# Shaping a minibinder against a DUF6314 protein

The target is a DUF6314 domain-containing protein from Candidatus Pelagibacteraceae.

Target sequence: MSKIKYLKGNWIVKKTIDKNTSIKGRCFIKNISKHYYELKEDVKTKINNQLILGHQLFKIFELGNDLIFYYSTDQLKNNLLYKFDRKKNCRSFFFCKKDLYIANFKIISNNFFTIYTKIKGPKKNLNIFAKYYRTI

Starting binder sequence: NLEITIKEQNHDGVLLEAKKGKNKLNVIWDKETGEITFVDPKQIEGFSEKDLKRALKIFKDVIKTLF

The predicted pose of the binder on its target:
């Protein structure tokens, strides 16, 4: 069963959206308490030659066999981003409103992990492949 | 020039910022309605018409490409 505690530390993140848009940046994972972690991302991309910055904080909880990611806001019930079932190949599958979120979390080694995300809905069809490489 | 930042997001919307010098322009994109609204309309006064039009165009490009 995948253990998030071995992923603490600093990472380079490289994301591709629909094989067209490249996003690069840094990620830091820290333990807040026994089963609660935070993942902070600071990323950059270019769209039509414009530099775009992005900041994101995810709250990560271990609950039984589940590894659960939330957006950082505490006030909204629809902040669930992932619910990875670690007994079923770390797959996440749920609806948020009319959008279907399918994701897979793979720990390849202590120095490399990936998150694949597919979002499909009436106005949305996105594939996001995120690669995380440990750094100092 | 303009510094464009995705400040925050969840399933309901995305908070976007355009910054030029000390002036900021913040907007929220509502994922349900598809509309962009100004967080504080007074922020517009810190931007020229040219920069405002450019910022709004960039916000729309960001929304289309990343969300």
């Amino acid at each position: 069963m995948s253990k998030i505690k071995y992923l603490k530390g600093n990472w380079i993140v490289k994301k591709t959206i629909d094989k067209n848009t490249s996003i690069k940046g840094r990620c830091f994972i820290k333990n807040i308490s026994k089963h609660y972690y935070e993942l902070k991302e600071d990323v950059k991309t270019k769209i039509n030659n414009q530099l775009i910055l992005g900041h994101q904080l995810f709250k990560i909880f271990e609950l039984g066999n589940d590894l659960i990611f939330y957006y950082s806001t505490d006030q909204l019930k629809n902040n669930l981003l992932y619910k990875f079932d670690r007994k079923k190949n770390c797959r996440s599958f749920f609806f948020c409103k009319k959008d279907l979120y399918i994701a897979n979390f793979k720990i390849i080694s202590n120095n490399f992990f990936t998150i694949y995300t597919k979002i499909k809905g009436p106005k949305k069809n996105l594939n996001i492949f995120a690669k995380y490489y440990r750094t100092i | 020039n303009l510094e464009i930042t995705i400040k925050e997001q969840n399933h309901d919307g995305v908070l976007l910022e355009a910054k030029k010098g000390k002036n900021k322009l913040n907007v929220i994109w509502d994922k349900e309605t598809g509309e962009i609204t100004f967080v504080d309309p007074k922020q517009i006064e810190g931007f020229s018409e040219k920069d405002l039009k450019r910022a709004l165009k960039i916000f729309k490009d960001v929304i289309k490409t990343l969300f």

Every structure and every effect on binding described here comes from computation, not from an experiment.

## The first strand and the second helix

The first variant, Q9→H, leaves the binder no more or less sticky in the prediction than the starting design, our initial baseline. On the binder's first strand, Q9 rests against target Q56 and Y71. Histidine keeps both neighbours and adds hydrogen bonding to Q56, but that brings no clear benefit, so the baseline stays.

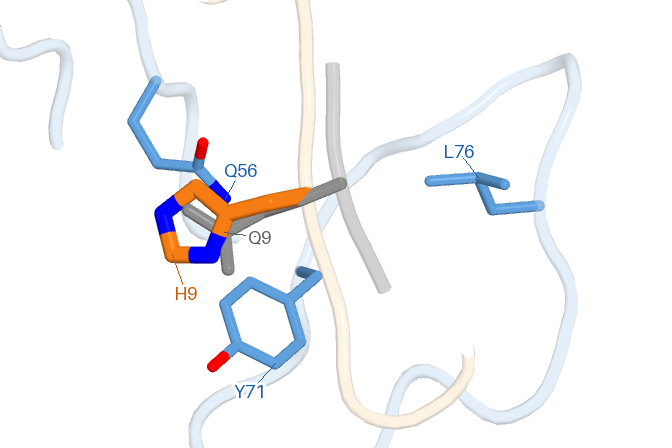
Q9→H, with the old side chain in gray, the new one in orange and target Q56, Y71 and L76 in blue. Each close-up shows one of several predicted models, with close polar atoms joined by dashes; the discussion ignores those that don't recur across predictions.

The predicted affinity with L2→Y + I6→H trails far behind the baseline's. Binder L2 makes a backbone hydrogen bond to target Q50, while I6 lies against target I52 and pairs its backbone with L53 and H55. The variant cannot be placed reliably on the target. A polar ring at position 6 may disturb this strand pairing, though either mutation could be responsible.

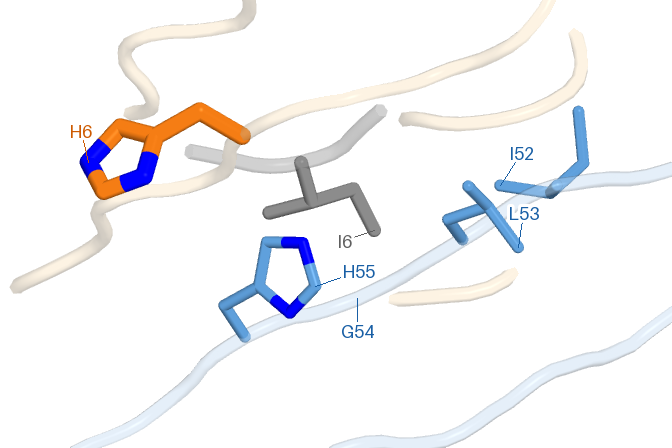
I6→H, overlaid on the earlier design's pose, beside target I52, L53, G54 and H55.

Compared with the baseline, F67→Q produces about equivalent computed binding. The binder's last residue only grazes the target around L126, before and after, which probably explains why its aromatic ring is dispensable. The mutation is not kept.

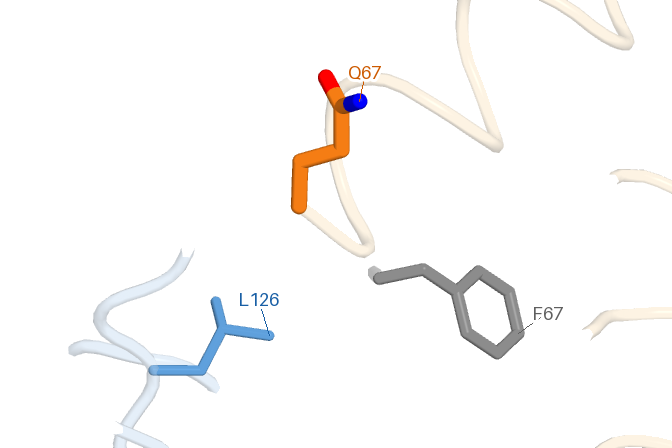
F67→Q near target L126.

I58→K is predicted to hinder binding severely. I58, on the binder's second helix, leans on target Q50, and with lysine there no dependable bound arrangement emerges. A flexible, charged side chain is likely a poor substitute for compact hydrophobic packing.

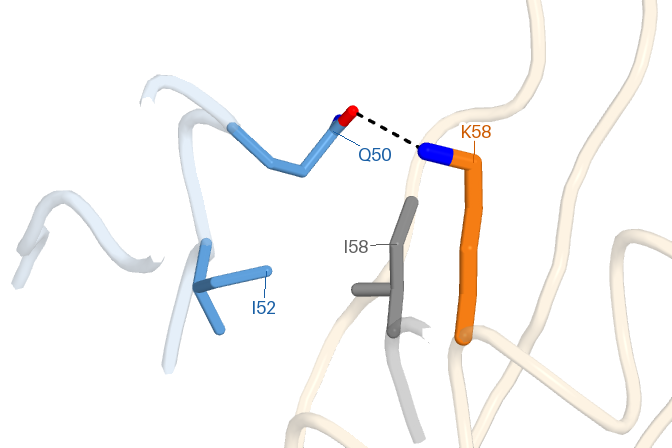
I58→K beside target Q50 and I52.

For K57→F + L66→A, the model gives essentially unaltered binding, and the baseline stands. Position 57 of the second helix has no lasting contact with the target in either form. Alanine at 66 gives up leucine's contacts with target I17 and I47, and binder V62 also loses I47. This packing may be expendable, unless K57→F indirectly compensates.

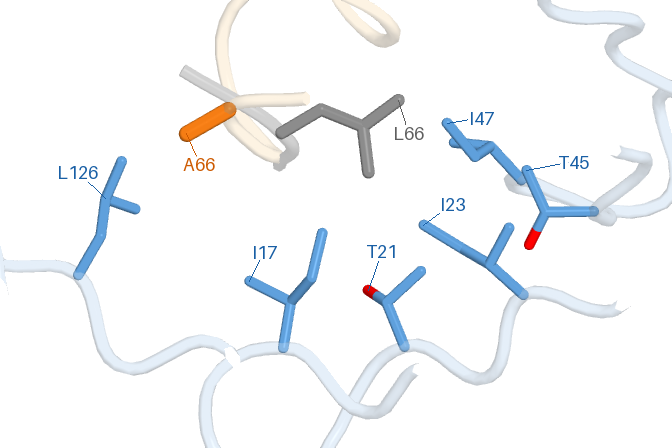
L66→A with target I17, T21, I23, T45, I47 and L126.

## The binder's strands and their loops

With E35→V in place, the binder is expected to bind better, and this variant becomes the baseline. Neither residue at this fourth-strand position steadily touches the target. Elsewhere, binder E8 gains contact with target D74, while binder Q9 and H11 lose target Y71 and N78, respectively. The same shifts occur in neutral variants, so the contacts do not explain the gain. Valine's preference for strands may stabilize the binder's own fold.

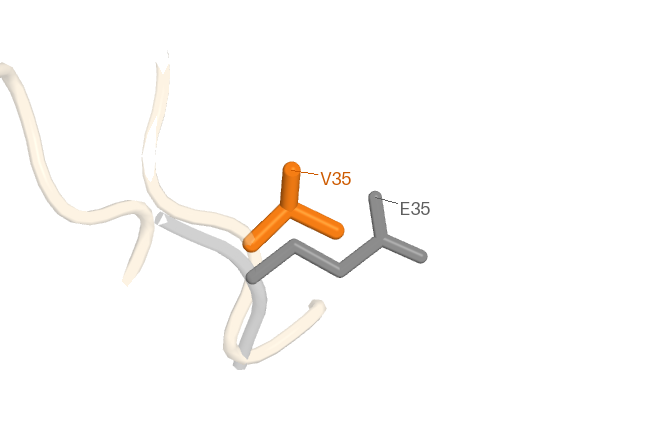
E35→V, with no target residue close enough to draw.

I6→T + H11→Q renders the modelled binder far less sticky, with no trustworthy placement on the target. In the baseline, binder I6 covers target I52. The loop residue H11 nestles among target Y71, N79, L81, F94, C96 and Y101, hydrogen bonding to Y101 and the L80 backbone. This is another collapse involving a more polar residue at position 6, which casts suspicion there without isolating the cause.

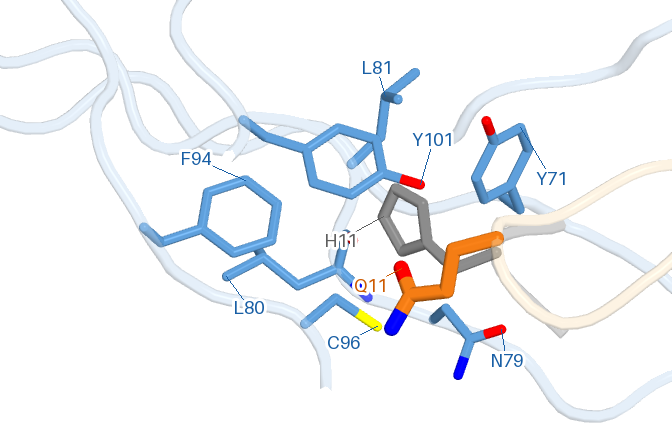
H11→Q, overlaid on the earlier design's pose, among target Y71, N79, L80, L81, F94, C96 and Y101.

The computed affinity with Q9→H + G13→A exceeds the baseline's, and both mutations are carried forward. Where Q9 only touches target Q56, H9 also hydrogen bonds to it and reaches Y71. On the second strand, alanine puts a methyl group against target L76, which glycine hardly reaches, although binder E8 loses its packing there. Q9→H alone was neutral earlier, hinting that A13 or the combination matters, but that comparison used a different baseline.

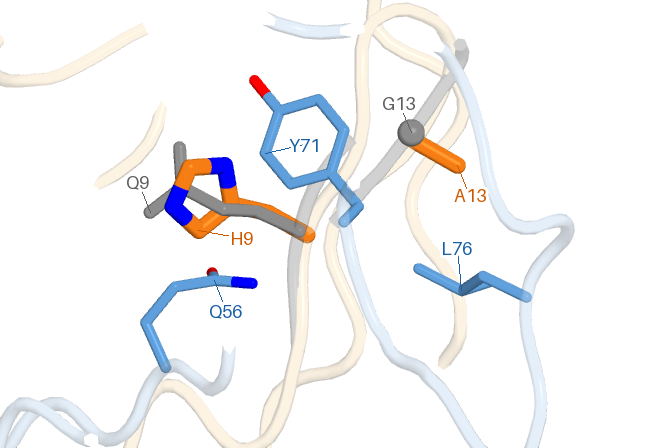
Q9→H + G13→A with target Q56, Y71 and L76.

Against this new baseline, E8→D produces looser predicted binding. Binder E8 reaches from the first strand into a target loop and hydrogen bonds to the backbone of D74, Q75 and L76. Aspartate, one carbon shorter, engages only T73. Binder N10 also loses target N79, and A13 loses L76. The likely cost is this wider loosening, with no new partner to offset it.

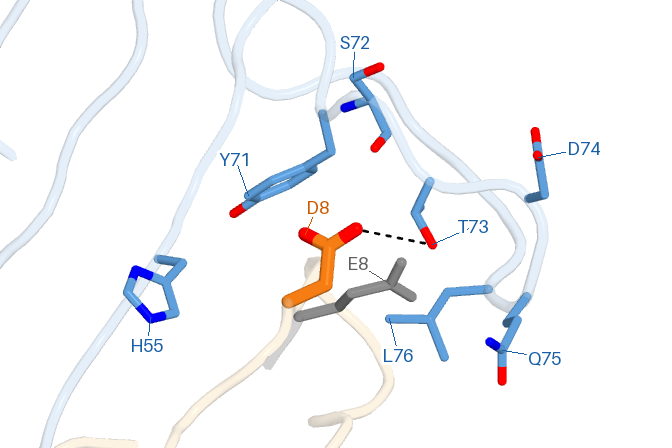
E8→D beside target H55 and the stretch from Y71 to L76.

A13→F + E32→N hinders binding in the model. Phenylalanine loses alanine's contact with target L76, and binder E8 loses part of its hold on the same loop. In a binder loop, N32 gains a hydrogen bond to target K97, whereas E32 only brushes K123. The ring may be too bulky for position 13, though the two mutations are not tested separately.

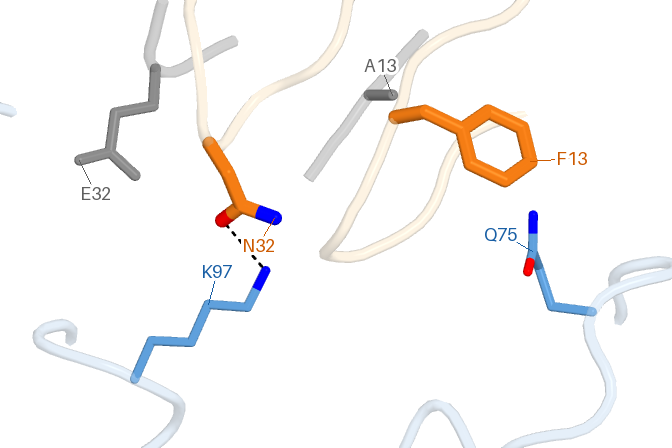
A13→F + E32→N, with the old binder overlaid on the new pose, near target Q75 and K97.

For E8→L + D61→S, the prediction is impaired binding. Leucine's side chain cannot hydrogen bond to the target's D74–L76 backbone and only skims H55, Q56 and T73. On the second helix, serine drops the hydrogen bond from D61 to target N48. Either loss of polar contact could account for the result.

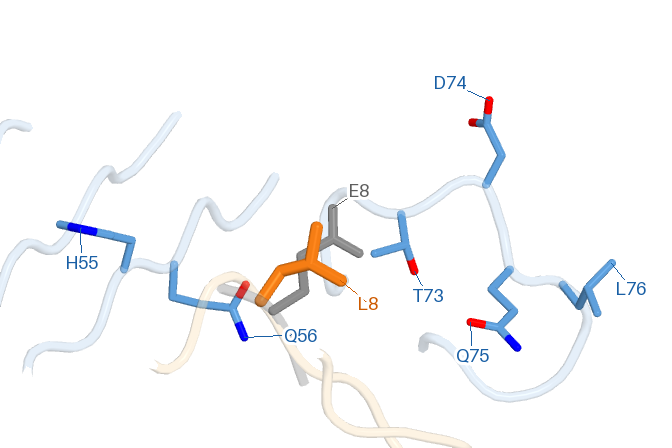
E8→L with target H55, Q56 and the loop from T73 to L76.

## The helices and the contacts around the target's loops

With I44→K in place, the binder is expected to bind better, so K44 joins the baseline. This first-helix position makes no persistent target contact before or after. Binder E8 regains packing against target L76 while H9 loses Y71, an exchange that offers no clear explanation. If the site faces solvent, a charged residue may simply suit it better.

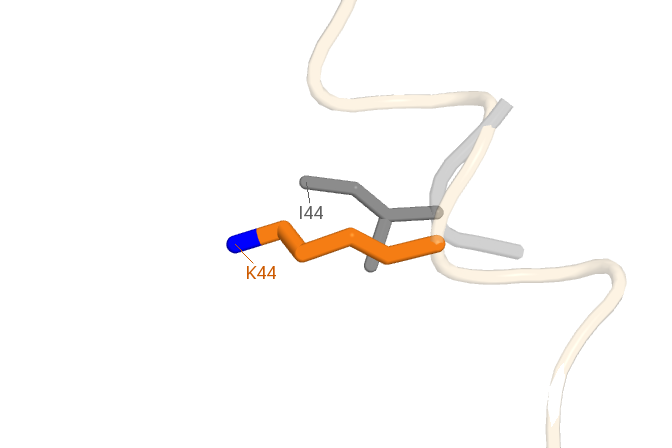
I44→K, with no target residue near enough to show.

L66→F makes the binder less sticky in the prediction. Binder L66 touches target T21 and I47, and phenylalanine extends that footprint to I17, I23 and T45. Meanwhile, binder D61 loses its hydrogen bond to target N48. The larger ring may nudge the helix out of position, so broader contact need not mean a better fit.

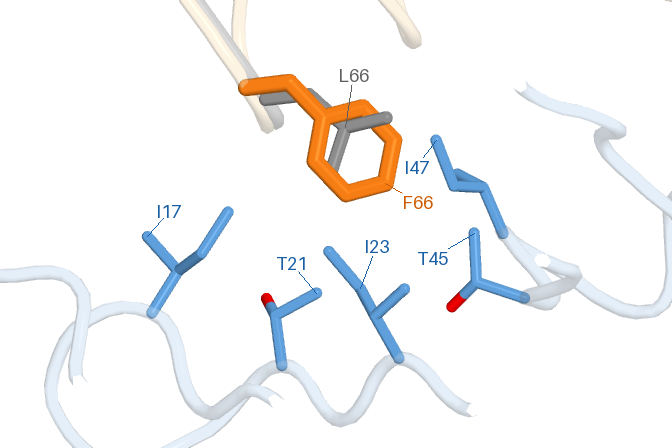
L66→F against target I17, T21, I23, T45 and I47.

The modelled affinity with E32→D roughly equals the baseline's, and the mutation is not retained. Binder E32 has only glancing contact with target K97 and K123, whereas D32 forms a salt bridge with K97. Such pairs often yield little when water competes for the charges, and binder D12 already offers K97 a partner.

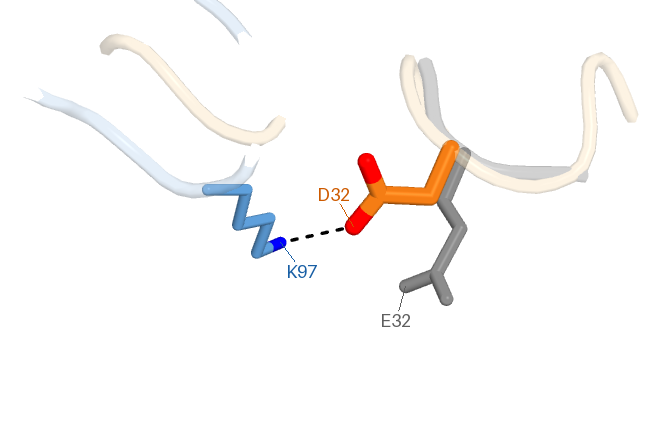
E32→D beside target K97.

H11→V produces computed binding about equivalent to the baseline's, so H11 stays. Valine forfeits the hydrogen bonds to target Y101 and the L80 backbone, along with the L81 contact, but still sits against Y71, N79, C96 and Y101. Filling this partly aromatic site appears to matter more than hydrogen bonding within it.

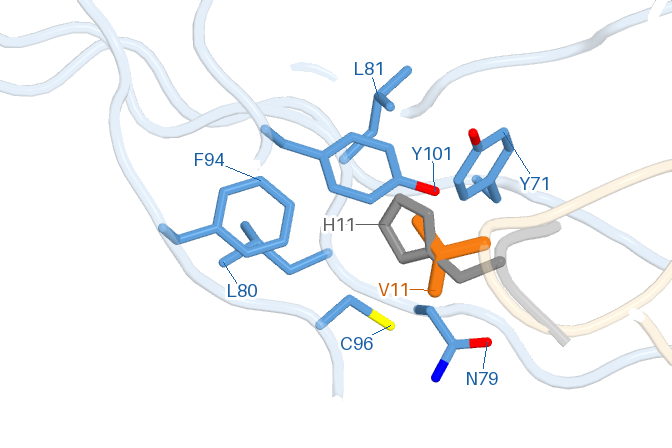
H11→V among target Y71, N79, L80, L81, F94, C96 and Y101.

I58→L is predicted to hinder binding. Both residues lie against target Q50, so the contacts do not reveal why. Since leucine matches isoleucine in size and is similarly hydrophobic, the site may be sensitive to where the side chain branches.

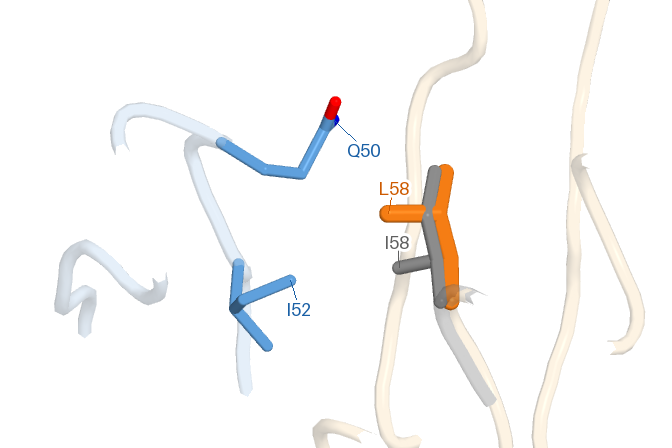
I58→L beside target Q50 and I52.

For E8→T, the model returns nearly unaltered binding, and E8 is kept. Threonine loses glutamate's bonds to the target loop backbone but stays against T73 and hydrogen bonds to Q56. Binder H9 and H11 gain contacts, while N10, A13 and L15 lose some. The new bonding around target Q56 may provide compensation that aspartate lacks.

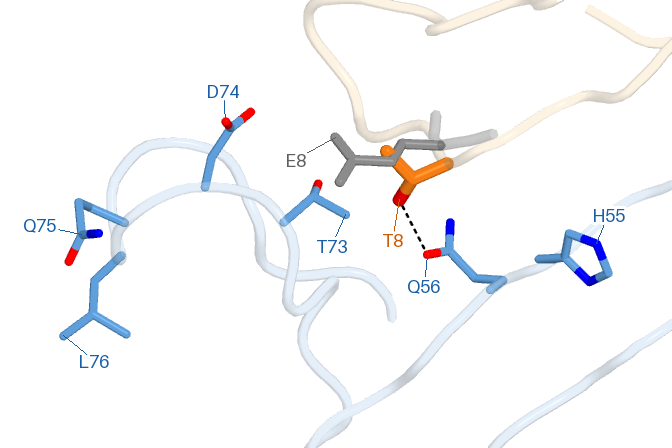
E8→T with target H55, Q56 and the loop from T73 to L76.

With E3→I + I58→Y in place, the binder is expected to bind worse, and the baseline holds. First-strand position 3 lies against target L53 either way. Y58 keeps the contact with target Q50 and adds a hydrogen bond to it. The other results at position 58 make tyrosine's shape the likelier problem, although E3→I cannot be cleared.

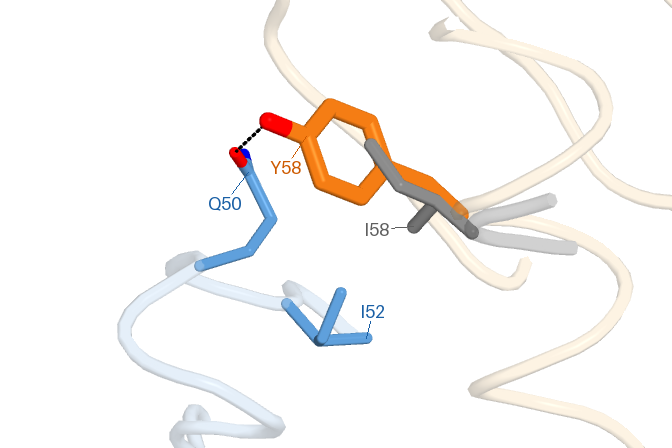
I58→Y beside target Q50 and I52.

## The interface as a whole

The best design carries Q9→H + G13→A + E35→V + I44→K. Its predicted binding is far better than the starting design's, and its interface is modelled with confidence.

Final binder sequence: NLEITIKEHNHDAVLLEAKKGKNKLNVIWDKETGVITFVDPKQKEGFSEKDLKRALKIFKDVIKTLF

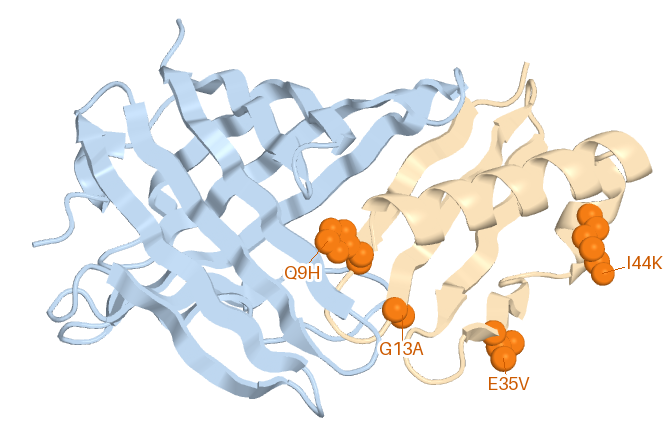
The final complex, with the target in pale blue, the binder in pale orange and side chains that differ from the start as orange spheres.

The predictions favor a binder whose first strand pairs with the backbone of target L53 and H55, with hydrophobic I4 and I6 covering target I52. On the binder's second helix, they favor isoleucine at 58 against target Q50, D61 bonded to N48, and modestly sized side chains at 62, 65 and 66 around I47.

Near the target's loops, binder position 8 does best with a polar residue that finds partners beyond T73, as glutamate and threonine do. Histidine at 9 together with alanine at 13 suits target Q56 and L76. Either histidine or valine at 11 fills the site by target Y71 and Y101, while binder D12 pairs with K97. Away from the interface, the predictions prefer valine at 35 and lysine at 44.

They argue against replacing binder I58, shortening E8 to aspartate or enlarging L66 to phenylalanine. Less certainly, because the evidence comes from paired mutations, they also discourage polar residues at 6, bulk at 13, and giving up the hydrogen bonds at 8 and 61 together.